# Minibinder design against small nuclear ribonucleoprotein Sm D2

Target sequence: MSDPKIQDLLNKPRSELTEYEVGLVEEYEFTTGPLSLLQTATRTHTQVLISCRNNRKILARVKAFDRHCNMVLENVKEMWTEKPKGGKGRGVNKDRFISKMFLRGDSVILVLLS

Starting binder sequence: STKEAVEILEDAISFVDFARENGITDLEKMKSPARFYVRGLDGEARRETMRKIRRAKSMDELEEILEEALEKFEELLEEEENN

Here is the predicted structure of the unmutated complex.
């Protein structure tokens, strides 16, 4: 099986892609293409939803970013979940607001335009 | 491992909850990150959960799918710890 170029897949409607091809596009978009999302968010003033490796979730506006996905974020809502020791299921959601923060790109798992 | 599956699904549910709490409720937009998390599951659990996500008709249903998957792995984890 020959692998199609990712650029060709990105130009097709998702309804025309096989399940295998959707997987390739999603992996690209979430692991190798977050710069286009960040550029879009910055240009359109759209908030982003970010999942981080330290179990933190962030909703924020992107003020600036670089090629390594390091980011300066504004109006940050940061959320995390705390579980009782020995508890089952979902814990208690906690959050805080941060007017401006720096986020290292190596802590980012995924980014979603809100 | 079963423990890893539990952690993946907890993180997925936490992400969806956070999005909903903040007014991000577009079902089709939320299916993409849900599928991203579920790709970390193995075998039939991954395939069945993916199929259910694809067919979900509401944000409530999407969360139910993830919660039901979590419950199955939590039960399996308890069985493994008792053996």
């Amino acid at each position: 099986m020959s692998d199609p170029k990712i650029q060709d897949l990105l130009n097709k409607p998702r309804s025309e892609l096989t399940e295998y091809e959707v997987g390739l596009v999603e992996e690209y978009e979430f692991t190798t293409g977050p710069l286009s999302l960040l550029q879009t968010a910055t240009r359109t003033h759209t908030q982003v939803l970010i999942s981080c490796r330290n179990n933190r979730k962030i909703l924020a506006r992107v003020k600036a970013f670089d090629r390594h996905c390091n980011m300066v974020l504004e109006n940050v809502k940061e959320m995390w979940t705390e579980k009782p020791k020995g508890g089952k299921g979902r814990g208690v959601n906690k959050d805080r607001f941060i007017s401006k923060m720096f986020l290292r790109g190596d802590s980012v798992i995924l980014v979603l335009l809100s | 491992s079963t423990k890893e599956a539990v952690e993946i699904l907890e993180d997925a549910i936490s992400f969806v909850d956070f999005a909903r709490e903040n007014g991000i409720t577009d079902l089709e937009k939320m299916k993409s990150p849900a599928r991203f998390y579920v790709r970390g599951l193995d075998g039939e659990a991954r395939r069945e959960t993916m199929r259910k996500i694809r067919r979900a008709k509401s944000m409530d249903e999407l969360e139910e799918i993830l919660e039901e998957a979590l419950e199955k792995f939590e039960e399996l984890l308890e069985e493994e710890e008792n053996n």

Nothing was measured in a lab: every structure and effect described here is a computed prediction.

## Round 1

The binder was mutated from R to E at position 35 and E to R at position 67. Its R35 had formed a salt bridge with target E26, and its E67 with target R90. With the starting design as the baseline, the pair kept predicted affinity about level and was not adopted. Binder E35 found no lasting partner, and R67 sat near the like charge of target R90. Neither bridge seemed essential, perhaps because water competes well for surface charges.

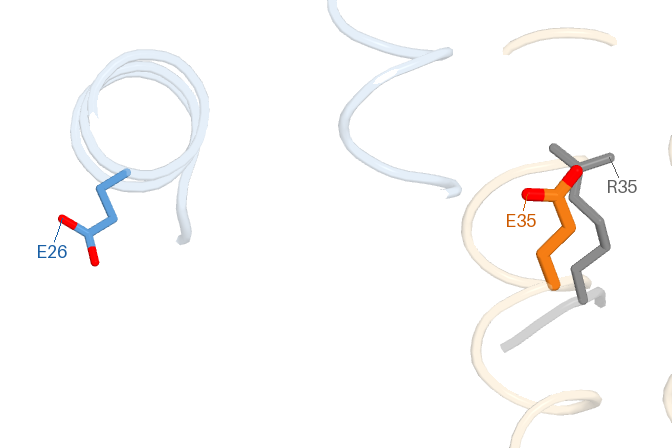
R to E at binder position 35 beside target E26, with the old side chain gray, the new one orange and target residues blue, as in all close-ups. In every panel, a dashed line is a polar contact in that particular model; only those that persist from model to model count as bonds in the text.

## Round 2

The mutation was A to F at position 19, in the binder's first helix, where the alanine had grazed target L49. The variant was predicted to engage the target less tightly than the baseline did and was dropped. It could not be placed reliably on the target, so its contacts were unknown. A ring may have been too bulky for the space a methyl group had occupied.

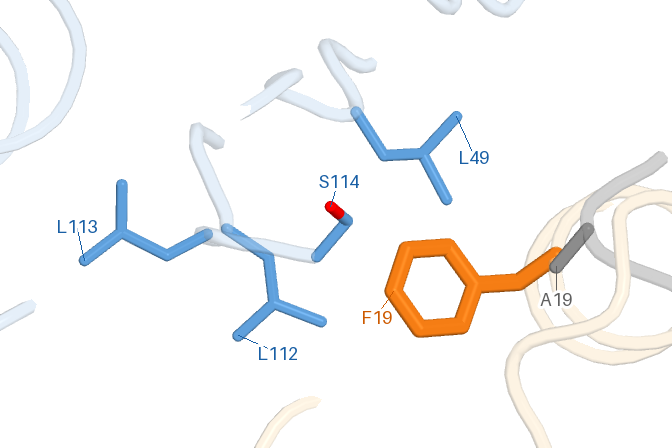
A to F at binder position 19, with target L49, L112, L113 and S114.

## Round 3

This round changed F to W at position 15. Binder F15 had nestled among target strand residues L49, S51, K57, L110 and L112. The mutation was expected to weaken binding and was discarded. No dependable model of the complex emerged. This largely nonpolar patch probably suited a phenyl ring better than the larger indole.

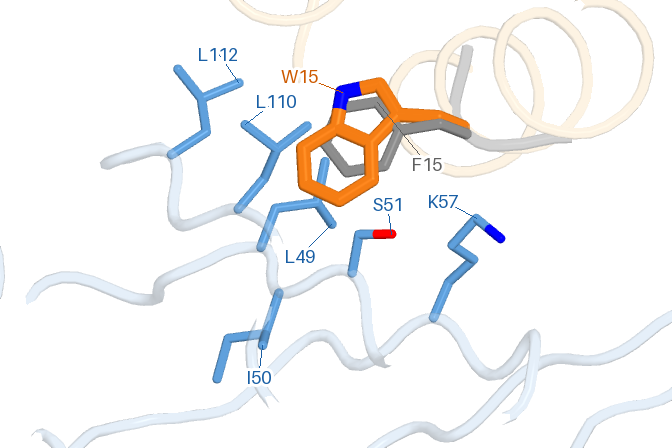
F to W at binder position 15, with target L49, S51, K57, L110 and L112.

## Round 4

A to R at position 19 was combined with F to L at position 36. Binder A19 had brushed target L49, while F36, in the second helix, had rested against target F30, I109 and L110. The predicted effect was strongly unfavorable for binding, and the baseline stood. The binding pose was uncertain. Arginine may have crowded a nonpolar spot, or leucine may have covered less surface than the ring, but the two effects could not be separated.

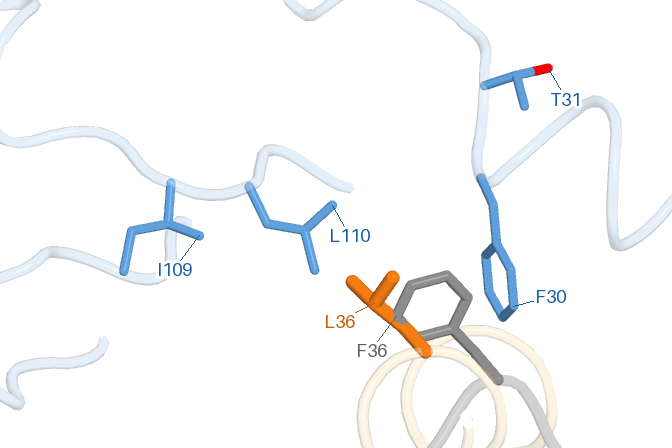
F to L at binder position 36, with target F30, T31, I109 and L110.

## Round 5

The mutation was E to A at position 78, in the binder's fourth helix, where the glutamate had paired with target K88. Modelled in complex, the variant was seemingly no different as a binder and was not kept. The alanine had no persistent target contact, and binder M30 lost touch with target L112. The salt bridge to a target loop apparently contributed little.

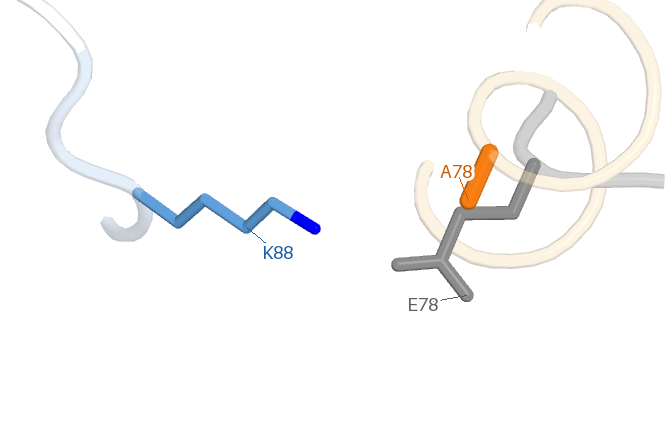
E to A at binder position 78, with target K88.

## Round 6

The binder's second helix received E to A at position 28 and K to R at position 29. E28 had lacked a regular partner, while K29 had lain against target L112 and hydrogen-bonded to the backbone of target S114. Together the mutations greatly raised predicted affinity, and the variant became the baseline.

Binder R29 hydrogen-bonded to the backbone of target L113 and S114, and A28 lightly touched target R14. Binder F18 also shifted from target I58, L59 and K77 toward W80 and N93. Arginine's several hydrogen-bond donors may have gripped the end of the target chain better, though neither mutation was tested alone.

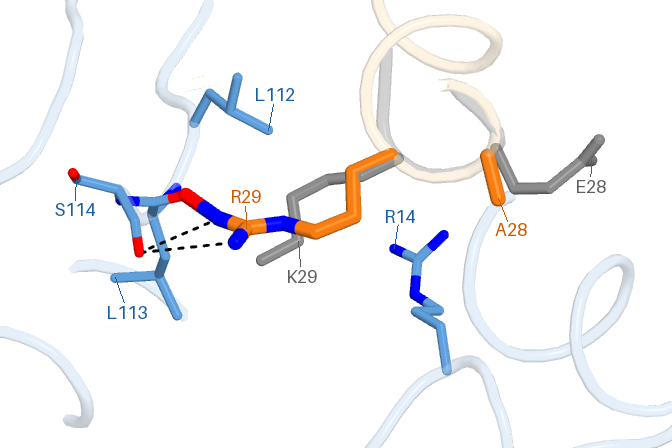
K to R at binder position 29 and E to A at position 28, with target R14, L112, L113 and S114 and the old binder laid onto the new pose.

## Round 7

This round changed D to N at position 11, in the first helix. Binder D11 had formed a salt bridge with target K57. The variant was predicted to engage the target far less tightly than the baseline did and was dropped. Binder N11 hydrogen-bonded to target N55 and K57, while F18 slid from target W80 and N93 toward L49, I58 and L59. Since asparagine is nearly the same shape as aspartate, the missing charge was the likely cause.

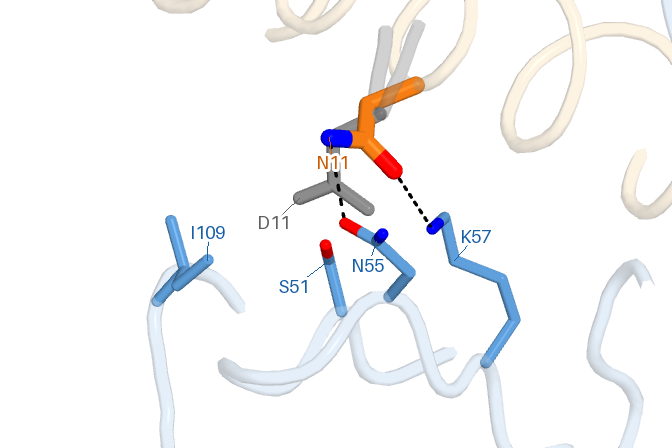
D to N at binder position 11, with target S51, N55, K57 and I109.

## Round 8

E to D at position 10 came with I to L at position 24. Binder E10 had paired with target K83, and I24, in the loop after the first helix, had leaned on target L49 and S114. The pair was expected to weaken binding sharply and was discarded. Binder D10 kept K83 and added target R90, while L24 kept both of its partners. These contacts did not explain the loss, although binder F18 again left target W80 and N93.

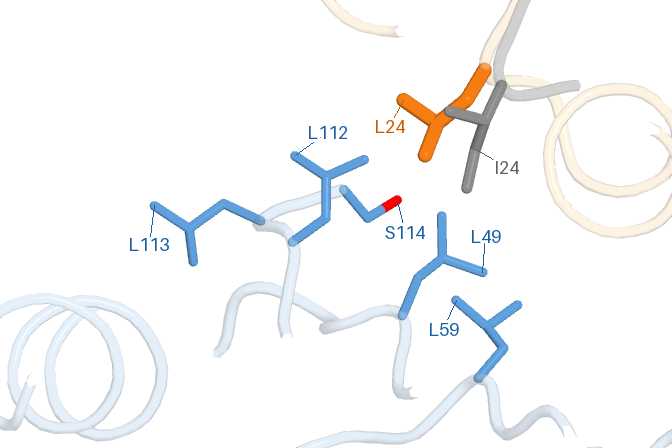
I to L at binder position 24, with target L49, L59, L112, L113 and S114.

## Round 9

The mutation was Y to L at position 37, in the second helix. Binder Y37 had hydrogen-bonded to target S51 and pressed against target L110. The predicted effect was favorable for binding, and the mutation joined those from round 6 in the baseline.

Leucine kept the L110 contact and gave up the hydrogen bond. Binder P33 gained target F30, binder F36 reached target E27, and binder S14 hydrogen-bonded to target T81. The smaller side chain may have let the helix settle closer to the target.

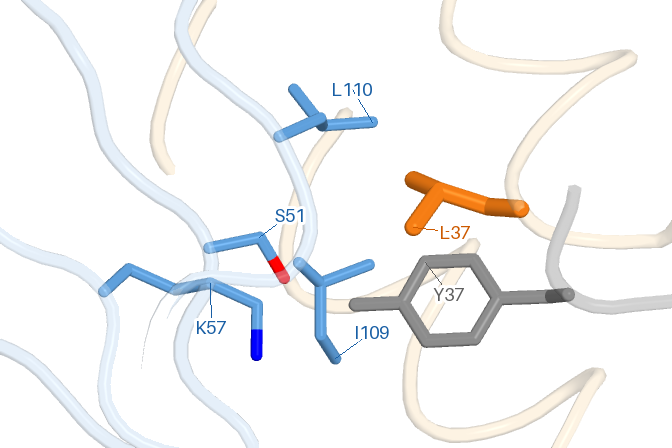
Y to L at binder position 37, with target S51, K57, I109 and L110.

## Round 10

This round changed R to Q at position 51, in the binder's third helix, where the arginine had only skimmed target E19. In the model, the variant appeared to bind about as well as the baseline, which was retained. The glutamine made no sustained target contact, so there had probably been little to lose at this position.

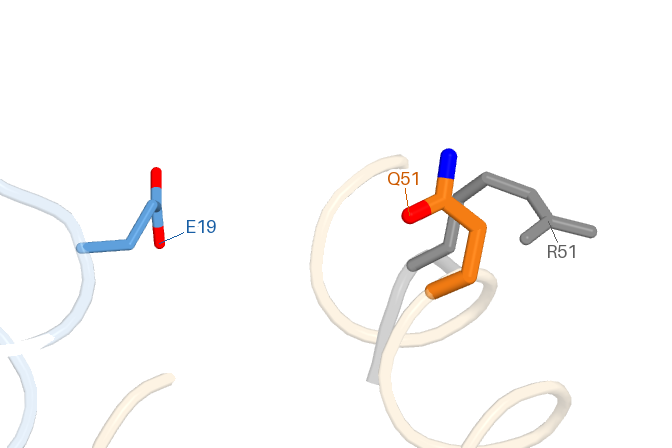
R to Q at binder position 51, with target E19.

## Round 11

A to V at position 19 was paired with N to W at position 22. Binder A19 had been in slight contact with target L49, and N22 had touched target L59 and hydrogen-bonded to target K77. Relative to the baseline, the pair greatly lowered predicted affinity and was dropped.

Binder V19 met target L49, and W22 covered target L49, L59 and S114. The K77 bond disappeared, and binder I24 lost L49 and S114. The added bulk seemed to displace existing contacts, though neither mutation could be blamed individually.

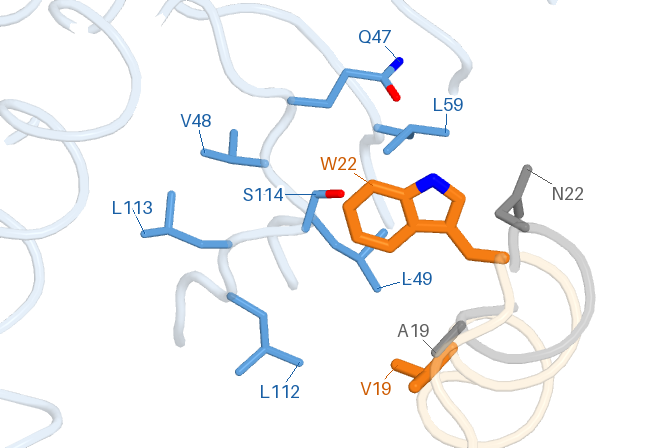
N to W at binder position 22 and A to V at position 19, with target Q47, L49, L59, L112 and S114.

## Round 12

The mutation was D to Y at position 11, the binder's salt-bridge partner for target K57. The variant was predicted to engage the target much less tightly than the baseline did and was set aside. Modelling gave no trustworthy arrangement of the chains. Like asparagine, tyrosine lacked the negative charge, and its size may have added to the cost.

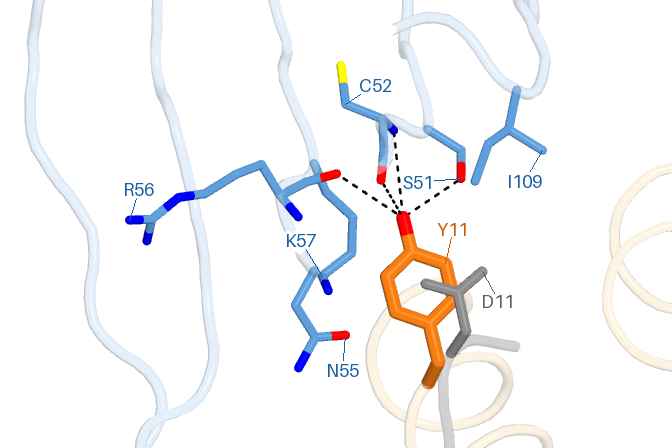
D to Y at binder position 11, with target S51, N55, K57 and I109.

## Round 13

F to Y at position 18 was combined with E to L at position 78. Binder F18 had sat against target K57, M79, W80 and N93, and binder E78 had paired with target K88. The mutations were expected to weaken binding greatly and were not kept.

Binder Y18 hydrogen-bonded to the backbone of target W80 and K94, L78 had no stable partner, and binder S14 lost its bond to target T81. Alanine had been tolerated at position 78, which made the tyrosine the likelier cause.

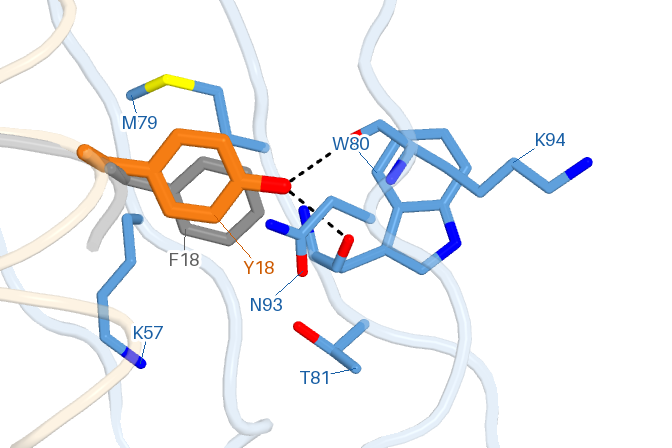
F to Y at binder position 18, with target K57, M79, W80, N93 and K94.

## Round 14

The binder's first helix received F to H at position 15 and F to L at position 18. F15 had occupied the patch around target L49, L110 and L112, and F18 the surface around target M79 and W80. The predicted effect was highly unfavorable for binding, so the baseline stayed. No reliable pose was found. Histidine is more polar and leucine lacks a flat ring, so either could have loosened the nonpolar packing.

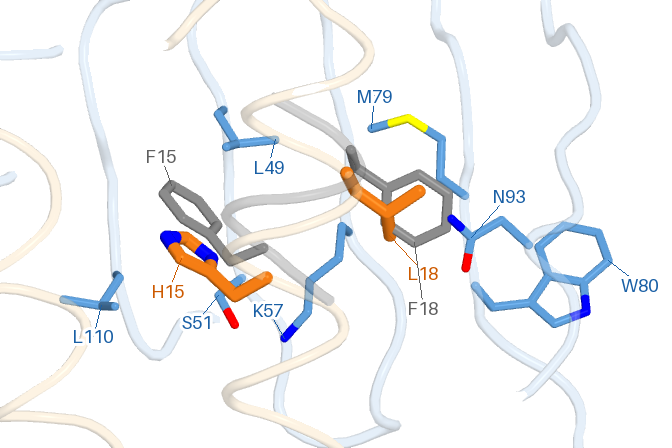
F to H at binder position 15 and F to L at position 18, with target L49, K57, M79, W80 and L110.

## Round 15

This round changed D to H at position 11, where the binder's aspartate had paired with target K57. Modelled with the target, the variant was seemingly a far weaker binder and was dropped. Binder H11 hydrogen-bonded to target S51, N55 and K57 and touched target I109, but binder F18 left target W80 and N93. A richer set of neutral contacts apparently could not replace the charge pair.

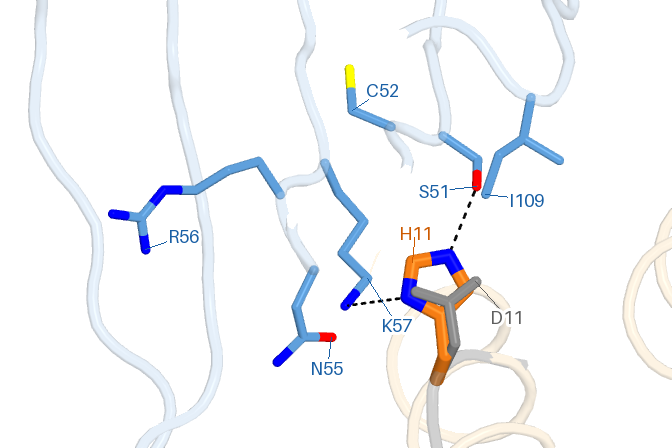
D to H at binder position 11, with target S51, N55, K57 and I109.

## Round 16

F to Y at position 18 was made alone. Binder F18 had contacted target K57, M79, W80 and N93. Against the baseline, the mutation steeply lowered predicted affinity and was discarded. The tyrosine hydrogen-bonded to the backbone of target W80 and K94 but lost the K57 contact. This change was therefore enough to account for round 13. The hydroxyl may have shifted the ring, or cost more to remove from water than its bonds repaid.

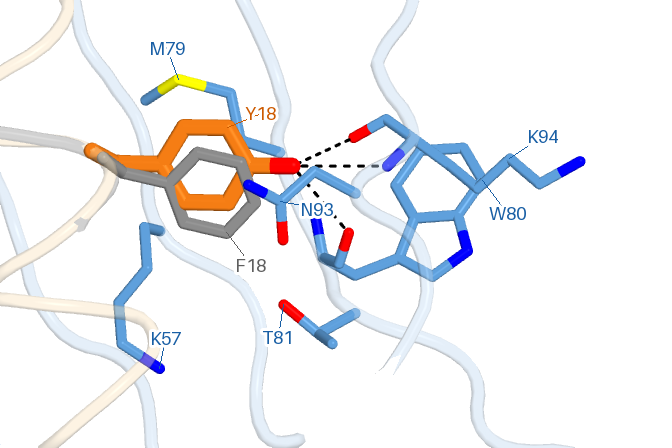
F to Y at binder position 18, with target K57, M79, W80, N93 and K94.

## Round 17

D to N at position 11 came with E to Q at position 67. The two binder acids had formed salt bridges with target K57 and R90, respectively. The variant was predicted to engage the target far less tightly than the baseline did and was dropped. Binder N11 hydrogen-bonded to target K57, Q67 had no consistent partner, and binder F18 moved toward target I58, L59 and K77. Rounds 1 and 7 pointed to position 11 as the probable cause.

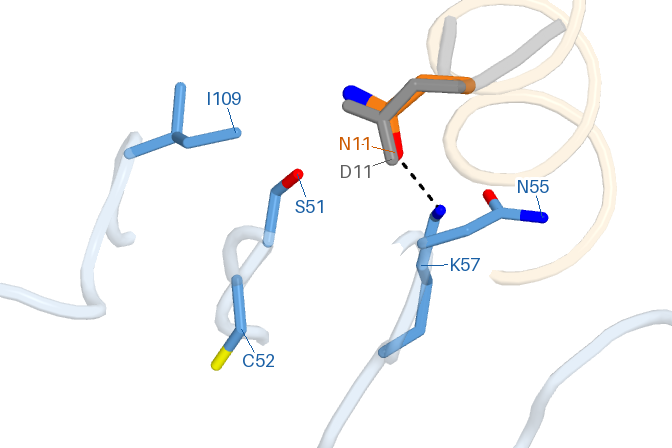
D to N at binder position 11, with target S51, N55, K57 and I109.

## Final design and what the target wanted

The best design came from round 9 and carried E to A at position 28, K to R at position 29 and Y to L at position 37. It was predicted to bind far better than the start, with a confidently modelled interface.

Final binder sequence: STKEAVEILEDAISFVDFARENGITDLARMKSPARFLVRGLDGEARRETMRKIRRAKSMDELEEILEEALEKFEELLEEEENN

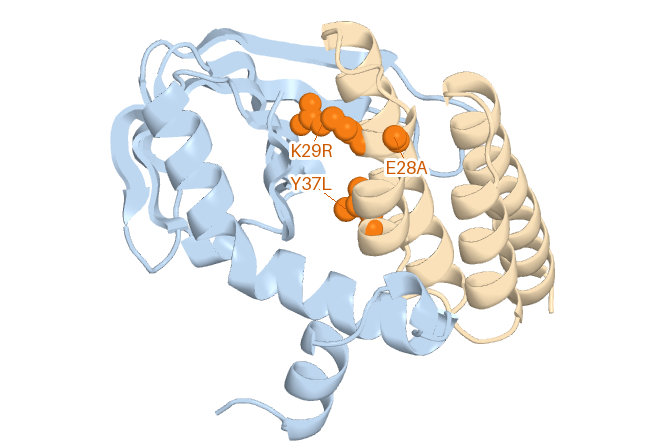
The final complex, with the target pale blue, the binder pale orange and the side chains that differ from the start as orange spheres.

The predictions favored a negative charge at binder position 11, facing target K57. They also favored phenylalanine at position 15, against target L49, L110 and L112, and at position 18, against target M79 and W80. Binder position 19 did best as a small alanine. In the binder's second helix, the preferred combination was A28, R29 bonded to the target's terminal backbone, and a compact, nonpolar L37 on target L110. Binder E10, N22, I24 and F36 seemed worth keeping, although each was changed only alongside another mutation.

Binder charges at positions 35, 51, 67 and 78 appeared to matter little. The changes to avoid, by these predictions, were neutralizing position 11, resizing or adding polarity to the first helix's phenylalanines, and adding bulk around positions 19 and 22, even when the new side chain offered extra contacts.